# Side-chain changes in a minibinder against an Actinomycetes acetyltransferase

An arginine stands out at this site on the target, an acetyltransferase from Actinomycetes. It is a charged loop residue beside a largely nonpolar surface of prolines, alanines, leucines and valines.

Target sequence: MWTINPVPVTDPAAQAILRAYLDDVASRYYGRPATVAELDTAMADDPSDDLVPPTGLFLLARSHDGVTGCVGIRVLDVTTAELTRMFVLPGARGRGGGDQLLRAAETAAQALGRERMRLDTRHDLVEARGLYAKHGYREIEAPEQRLYADHWFEKRLALGRQV

The binder is a helical minibinder of 64 residues.

Starting sequence: MSVEELMKIAEKFKEQNSLPMKALYFKIYDYSQSKDPKLREKLAKKITDSILENIEEVLEILKQ

The two are predicted to dock like this:
């Protein structure tokens, strides 16, 4: 059972898990542990500082044992949000945390007034694609070309409060 | 009230660690950026509904 709440992306706990996220992404890309220098470069090249209002939001997950994961939301326009920074710490995996994070991100996007969630993934993140399919995401043709964006997914969000 | 005055008030909501207050900020921001009358009308209703649903928190923040 996780509590999932917005936190400033500058919060030390947010920065720590974002570094762990990029370490995981980079190390999978290299097929070996990323070096400190490679990770420092990745942090500088792929910043998360737009995950603040009005451009986005950052969510941090905690259990009784501490931080367990995170997910970010970028605002693409008045109707569409992009899911990014989806990550579960290795020690917290296998407990339905990805499901909880995805649902929390969708709830947050709906609260922000967004009606659609979009995302892309690398081809080597097979478990992520299974998660999105389970939650009703459908694969779409790439809406743009983006480096390392091998698969694109989209879901129309149900509005909890009808206008 | 001007858009500038509205946005100054909205900044107080943005600063809260509360999802409802951050969501209120996003709606006000979207309203301030929109030129489409139909979108502005829908956002105004959503802003009003959000304030009423969270009236005590909104009032507490506005006292600051």
């Amino acid at each position: 059972m996780w509590t999932i709440n917005p936190v400033p992306v500058t919060d030390p706990a947010a920065q720590a898990i974002l570094r762990a996220y990029l370490d995981d992404v980079a190390s999978r890309y290299y097929g070996r542990p990323a070096t400190v220098a490679e990770l420092d470069t990745a942090m500088a090249d792929d910043p998360s500082d737009d995950l603040v209002p009005p451009t986005g939001l950052f969510l941090l997950a905690r259990s009784h044992d501490g931080v367990t994961g995170c997910v970010g939301i970028r605002v693409l326009d008045v109707t569409t949000a992009e899911l990014t920074r989806m990550f579960v710490l290795p020690g917290a995996r296998g407990r339905g945390g990805g499901d909880q994070l995805l649902r929390a991100a969708e709830t947050a996007a709906q609260a922000l007034g967004r009606e659609r969630m979009r995302l892309d993934t690398r081809h080597d993140l097979v478990e992520a694609r299974g998660l999105y399919a389970k939650h009703g995401y459908r694969e779409i043709e790439a809406p743009e070309q983006r480096l390392y964006a091998d698969h694109w997914f989209e879901k129309r969000l149900a509005l909890g409060r009808q206008v | 009230m001007s858009v500038e005055e509205l946005m100054k008030i909205a900044e107080k909501f943005k600063e809260q660690n509360s999802l409802p207050m951050k969501a209120l900020y996003f709606k006000i921001y979207d309203y301030s950026q929109s030129k489409d009358p139909k979108l502005r009308e829908k956002l105004a209703k959503k802003i009003t509904d959000s304030i009423l649903e969270n009236i005590e928190e909104v009032l507490e923040i506005l006292k600051q």

All structures and binding effects here come from evaluating computer-modelled interfaces, and none is measured. Each round makes one change to the working design, the best variant so far, and only improvements are carried forward.

## Round 1: Glu53Lys

Binder Glu53 lies in helix 3, and its contacts are unknown because the starting design cannot be placed reliably on the target. Swap in Glu53Lys and the design ends up a stronger predicted binder, so the change is kept.

The new lysine sits near target Arg161. Like charges should repel, so this contact does not explain the gain.

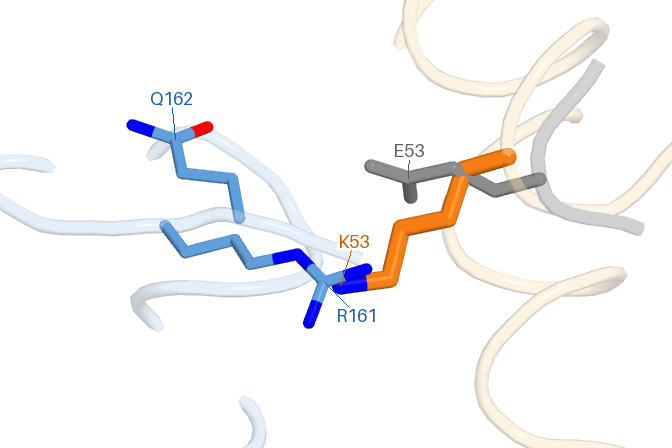
Glu53Lys, with the old side chain in gray, the new one in orange, and target Arg161 and Gln162 in blue. The close-ups each come from a single predicted structure, whose polar contacts are dashed; the discussion ignores those that don't recur across predictions.

## Round 2: Glu15Leu

Binder Glu15, in the loop after helix 1, has no consistent contact with the target. Glu15Leu makes for a better binder in the prediction and joins the working design.

Leucine finds no steady partner either, and a salt bridge between binder Lys42 and target Glu115 disappears. The contacts leave the improvement unexplained.

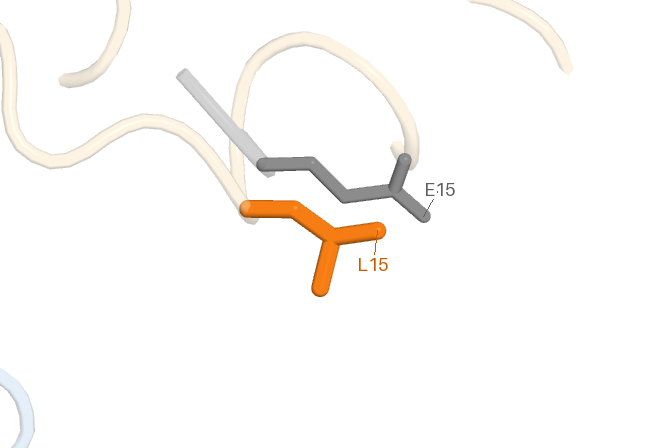
Glu15Leu, with no target residue near enough to draw.

## Round 3: Leu19His

In helix 2, binder Leu19 rests against target Pro6, Ala108 and Ala111. The Leu19His variant's predicted affinity sinks far below that of the working design, and leucine stays.

The variant has no dependable binding position. A polar imidazole ring is probably a poor substitute for leucine among these nonpolar neighbours.

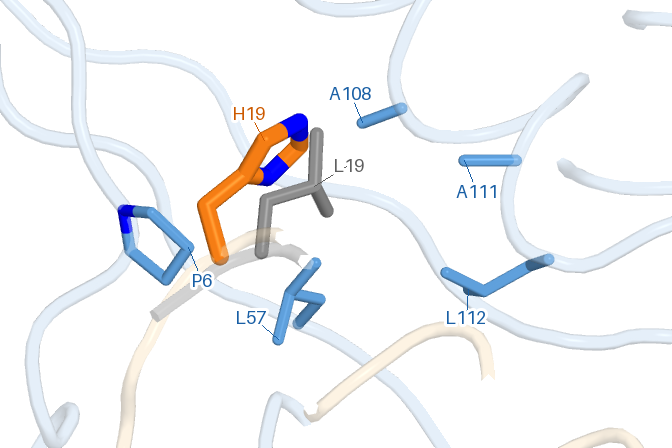
Leu19His laid onto the earlier design's pose, near target Pro6, Ala108 and Ala111.

## Round 4: Lys22Val

Binder Lys22, in helix 2, lies against target Pro6 and Leu57. Owing to Lys22Val, the modelled complex strengthens greatly, and the change is carried forward.

Valine keeps the contact with target Leu57. It likely supplies hydrocarbon surface without the cost of holding a charge beside a water-repelling patch.

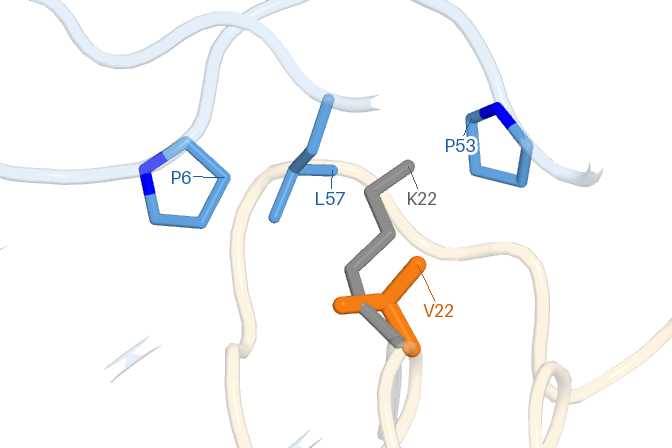
Lys22Val with target Pro6, Pro53 and Leu57.

## Round 5: Phe26Trp

From helix 2, binder Phe26 meets target Pro53, Pro54, Val75 and Leu112. As a result of Phe26Trp, computed affinity decreases sharply, so phenylalanine remains.

Tryptophan retains those partners and also reaches target Gly56. The contacts alone do not explain the loss, though the larger ring may crowd the space.

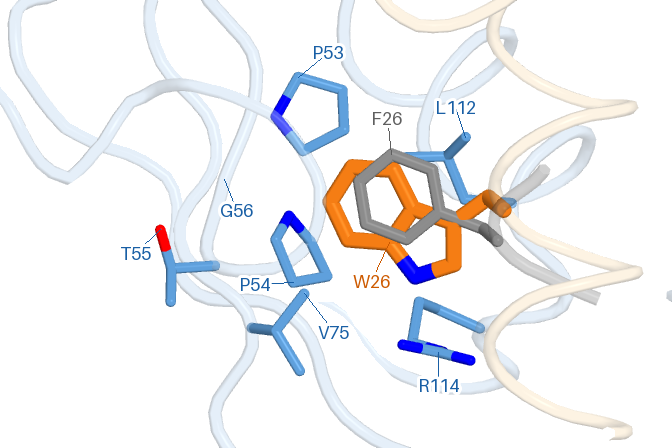
Phe26Trp among target Pro53, Pro54, Gly56, Val75 and Leu112.

## Round 6: Lys14Tyr

Binder Lys14, in helix 1, leans on target Pro53 and hydrogen-bonds to its backbone. Swap in Lys14Tyr and the design ends up a weaker predicted binder, so the change is dropped.

Tyrosine touches target Val52 and Pro53, but the hydrogen bond is gone. Added nonpolar contact apparently cannot replace a flexible donor that reaches the backbone.

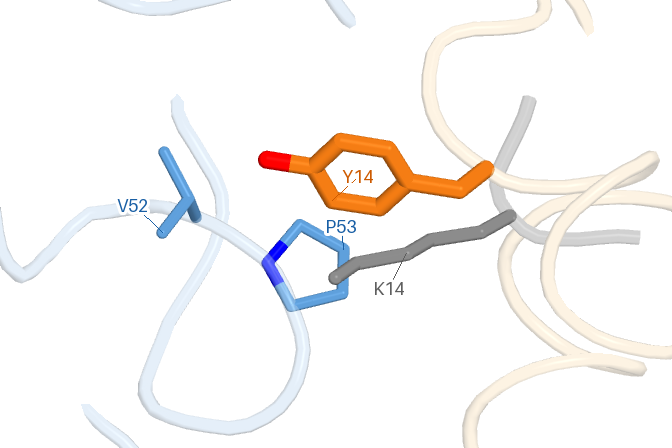
Lys14Tyr beside target Val52 and Pro53.

## Round 7: Phe26Asp

This change replaces the binder ring that sits among target Pro53, Pro54, Val75 and Leu112. Phe26Asp makes for a far worse binder in the model and is set aside.

No reliable arrangement of the complex emerges. Aspartate probably leaves the space underfilled and brings a charge into nonpolar surroundings. Together with the tryptophan result, this suggests that both size and chemistry matter here.

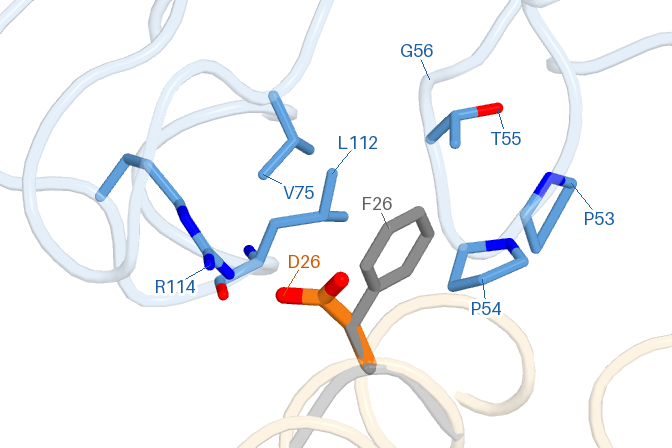
Phe26Asp overlaid on the earlier design's pose, with target Pro53, Pro54, Val75 and Leu112.

## Round 8: Asp30Tyr

Binder Asp30, further along helix 2, forms a salt bridge with target Arg114. The Asp30Tyr variant's affinity is expected to fall far below the working design's, and aspartate stays.

The binder shifts, and tyrosine lies against target Pro54. Binder Leu19 loses target Pro6, binder Phe26 loses target Val75, and binder Lys27 loses its hydrogen bond to the backbone of target Ala111. The salt bridge may help hold the whole helix in position.

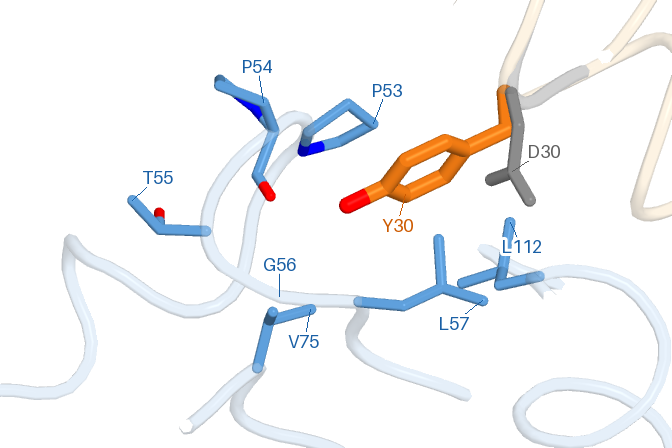
Asp30Tyr with the old binder laid onto the new pose, near target Pro54, Val75 and Leu112.

## Round 9: Ala23Arg

Binder Ala23, in helix 2, sets its methyl group against target Ala111. Owing to Ala23Arg, the predicted complex weakens greatly, and alanine is retained.

The variant cannot be placed with confidence. The binder and target helices probably approach too closely here to admit a long, charged side chain.

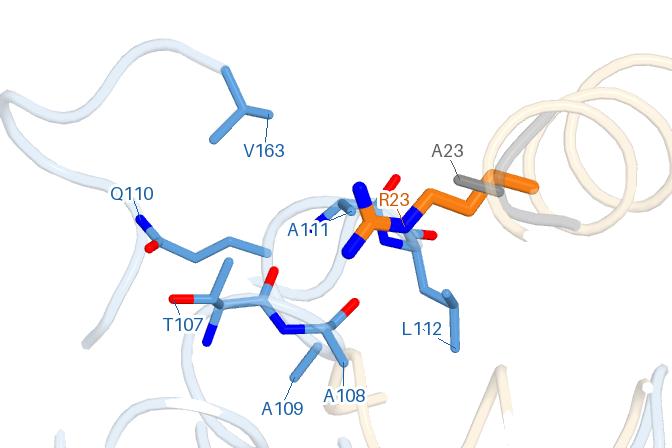
Ala23Arg superimposed on the earlier design's pose, with target Ala108, Ala111 and Leu112.

## Round 10: Gln16Lys

Binder Gln16, a loop residue, only grazes target Pro6. With Gln16Lys, computed affinity roughly holds, and the working design keeps glutamine.

Lysine makes the same faint contact. The position seems peripheral enough that an added charge matters little.

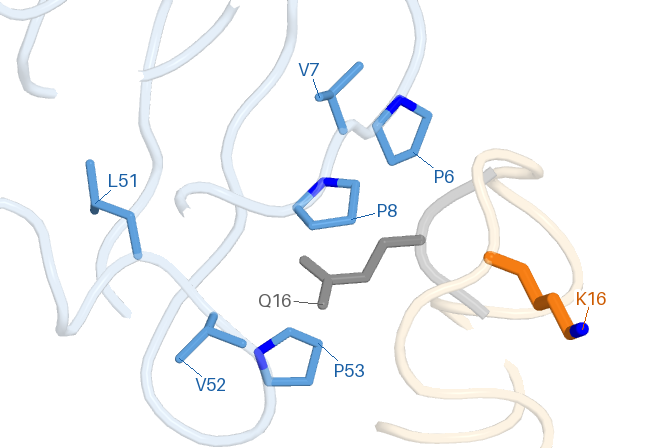
Gln16Lys near target Pro6, Val7 and Pro8.

## Round 11: Asp30Asn

Binder Asp30, the partner of target Arg114, becomes a neutral amide of similar size. Swap in Asp30Asn and the design ends up a much weaker predicted binder, so the change is discarded.

Asparagine only brushes target Leu112 and Arg114. Binder Phe26 again parts from target Val75, and binder Lys27 from the backbone of target Ala111. Because the side chain's shape hardly differs, the loss points to the missing negative charge.

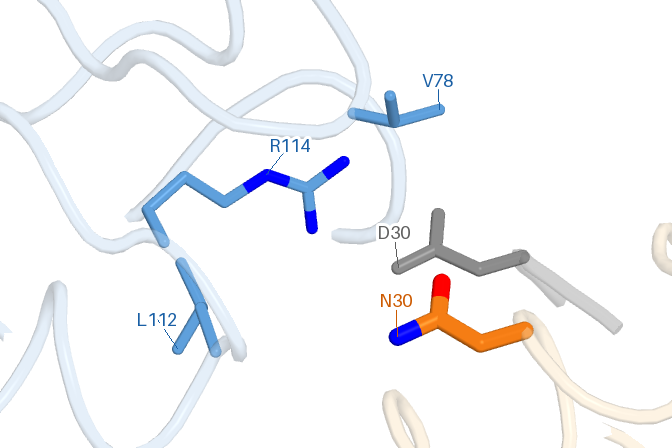
Asp30Asn with target Val78, Leu112 and Arg114.

## Round 12: Ala23Phe

An aromatic ring is added where binder Ala23 meets target Ala111. Ala23Phe makes for a far worse modelled binder and is not kept.

The ring touches target Ala108, Ala111 and Leu112, but binder Leu19 loses both of those alanines and binder Phe26 loses target Val75. Bulk here probably wedges the helices apart, whether it is charged or nonpolar.

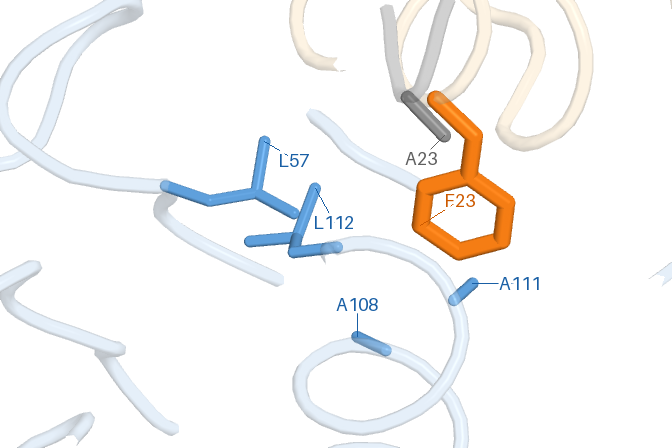
Ala23Phe beside target Ala108, Ala111 and Leu112.

## Round 13: Asp30Gln

A longer, neutral side chain replaces the binder aspartate that pairs with target Arg114. The Asp30Gln variant's computed affinity drops far below that of the working design, which stays as it is.

The model finds no trustworthy placement. Glutamine can hydrogen-bond but cannot form a salt bridge, a limitation it shares with tyrosine and asparagine and the likely cause of the loss.

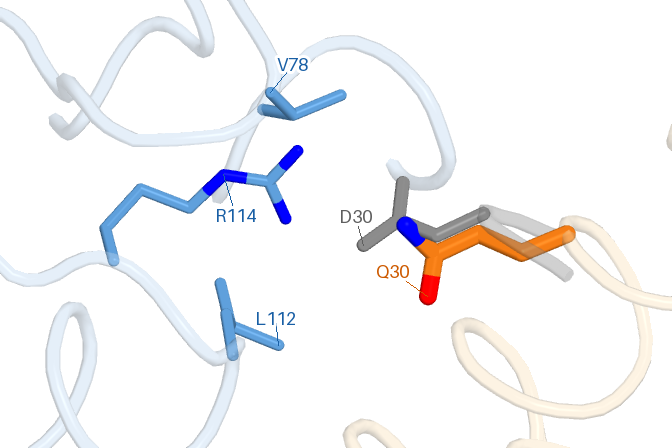
Asp30Gln with target Val78, Leu112 and Arg114.

## Round 14: Leu19Gln

Binder Leu19 spans target Pro6, Ala108 and Ala111. Owing to Leu19Gln, the complex is predicted to weaken greatly, and leucine remains.

Glutamine holds on to target Pro6 alone. As with histidine, a polar group seems ill suited to covering the target's alanine methyl groups.

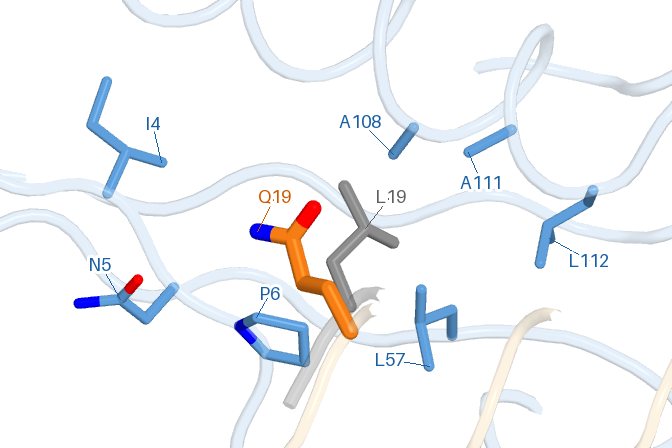
Leu19Gln among target Pro6, Ala108 and Ala111.

## Round 15: Val22Glu

Binder Val22, introduced in round 4, sits against target Leu57. As a result of Val22Glu, predicted affinity decreases steeply, so valine stays.

The variant's position on the target is uncertain. Both lysine and glutamate fare much worse than valine, suggesting that this nonpolar spot disfavors long, charged side chains of either sign.

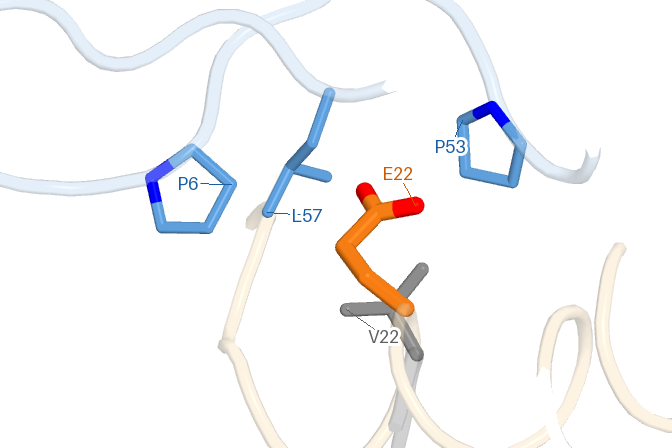
Val22Glu with target Pro6, Pro53 and Leu57.

## Round 16: Lys14Leu

Binder Lys14 offers target Pro53 both close contact and a hydrogen bond to its backbone. Swap in Lys14Leu and the design ends up a far weaker binder in the model, so the change is dropped.

Leucine makes only glancing contact with that proline. Shorter and lacking a donor, it gives up the bond and most of the packing, which may be why it costs more than tyrosine.

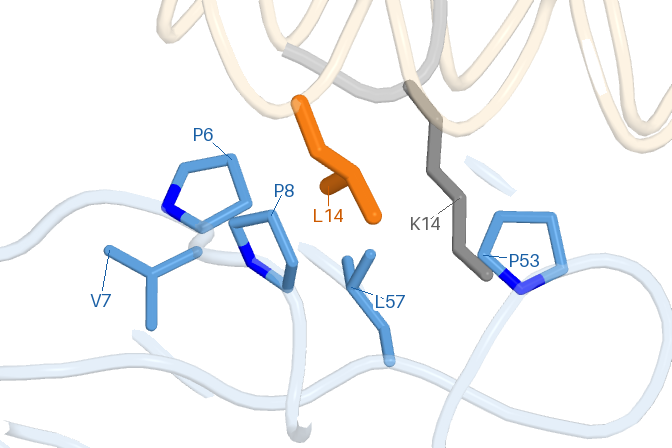
Lys14Leu with the old binder laid onto the new pose, near target Pro6, Pro53 and Leu57.

## Round 17: Tyr25Gly

In helix 2, binder Tyr25 covers target Pro53 and Pro54. Tyr25Gly makes for a much worse predicted binder, and tyrosine is retained.

Glycine has no lasting contact, and binder Lys14 loses its hydrogen bond to the backbone of target Pro53. Aromatic rings fit well against prolines, so removing the ring probably costs useful surface. Glycine may also loosen the helix.

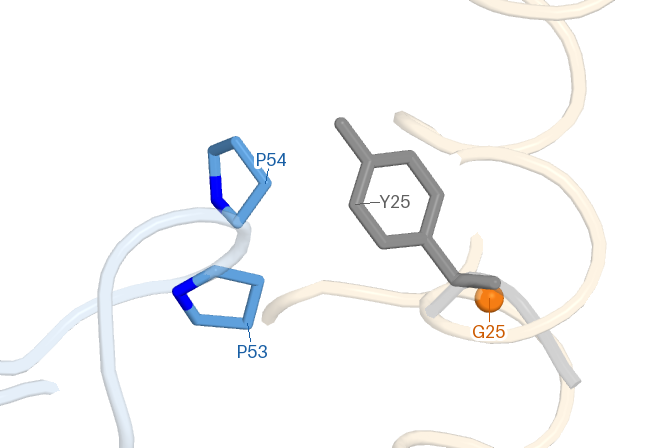
Tyr25Gly beside target Pro53 and Pro54.

## Round 18: Gln16Asn

Binder Gln16, in light contact with target Pro6, is shortened by one carbon. The Gln16Asn variant's affinity is expected to stay about level with the working design's, and glutamine remains.

Asparagine skims the same proline, supporting the idea that this loop side chain contributes little.

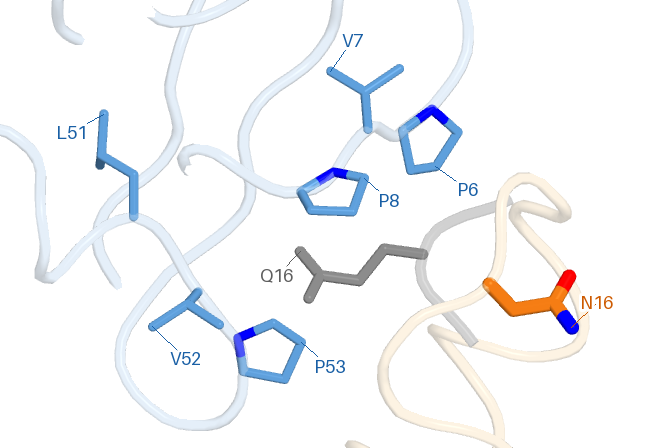
Gln16Asn near target Pro6, Val7 and Pro8.

## Round 19: Lys14Arg

Binder Lys14 lies along target Pro53 and donates a hydrogen bond to its backbone. As a result of Lys14Arg, predicted affinity increases, and the change is kept.

Arginine preserves both interactions, so no new contact accounts for the gain. Its flat guanidinium group, with several donors, may reach the backbone with better geometry.

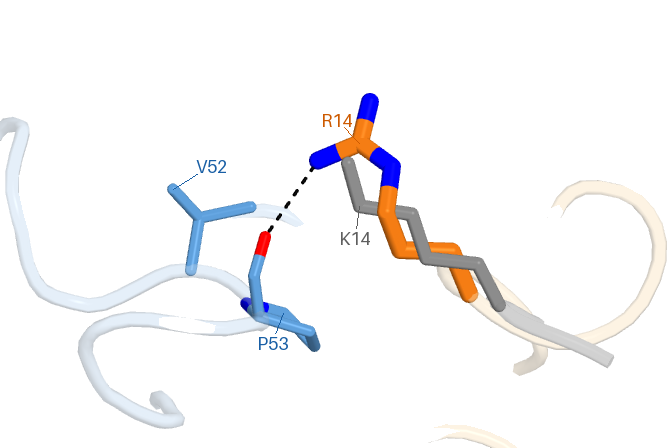
Lys14Arg beside target Val52 and Pro53.

## The design with Lys14Arg, Glu15Leu, Lys22Val and Glu53Lys

The best design of the series carries these four changes. It is predicted to bind far better than the start, and its interface is modelled with confidence.

Final sequence: MSVEELMKIAEKFRLQNSLPMVALYFKIYDYSQSKDPKLREKLAKKITDSILKNIEEVLEILKQ

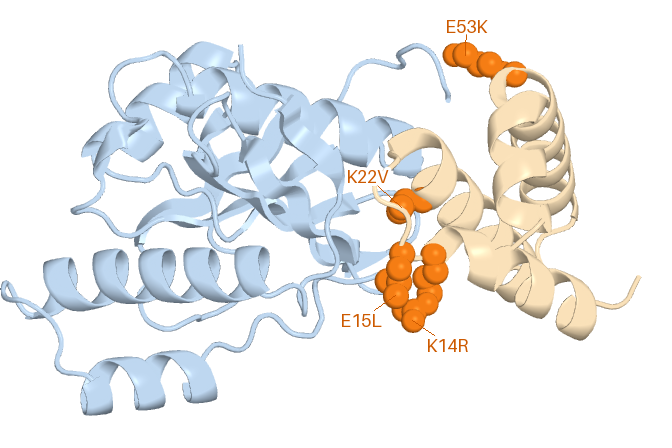
The whole final complex, with the target in pale blue, the binder in pale orange, and side chains that differ from the start as orange spheres.

## What the predictions favor against this target

The predictions favor a closely fitted nonpolar face on binder helix 2. Leucine suits position 19, compact valine suits 22, and small alanine suits 23, opposite target Ala111. Binder Tyr25 and Phe26 supply aromatic rings for target Pro53 and Pro54.

Polar anchors complete that face. Binder position 30 favors negatively charged aspartate for target Arg114. Position 14 favors a long, positive donor for the backbone of target Pro53, with arginine the best of those tried.

In the final model, binder Asn17 and Lys27 hydrogen-bond to the backbones of target Pro6 and Ala111, while binder Pro20 and Tyr29 touch target Val163 and Pro54, respectively. None of these is varied, so their importance is untested. Binder Leu15 and Lys53 are favored for unclear reasons, and position 16 tolerates both alternatives tried.

The predictions argue against polar residues at binder position 19, charges at 22 or 26, bulk at 23, glycine at 25, tryptophan at 26, and neutral replacements at 14 or 30. On this surface, a larger side chain can touch more of the target and still lower predicted affinity.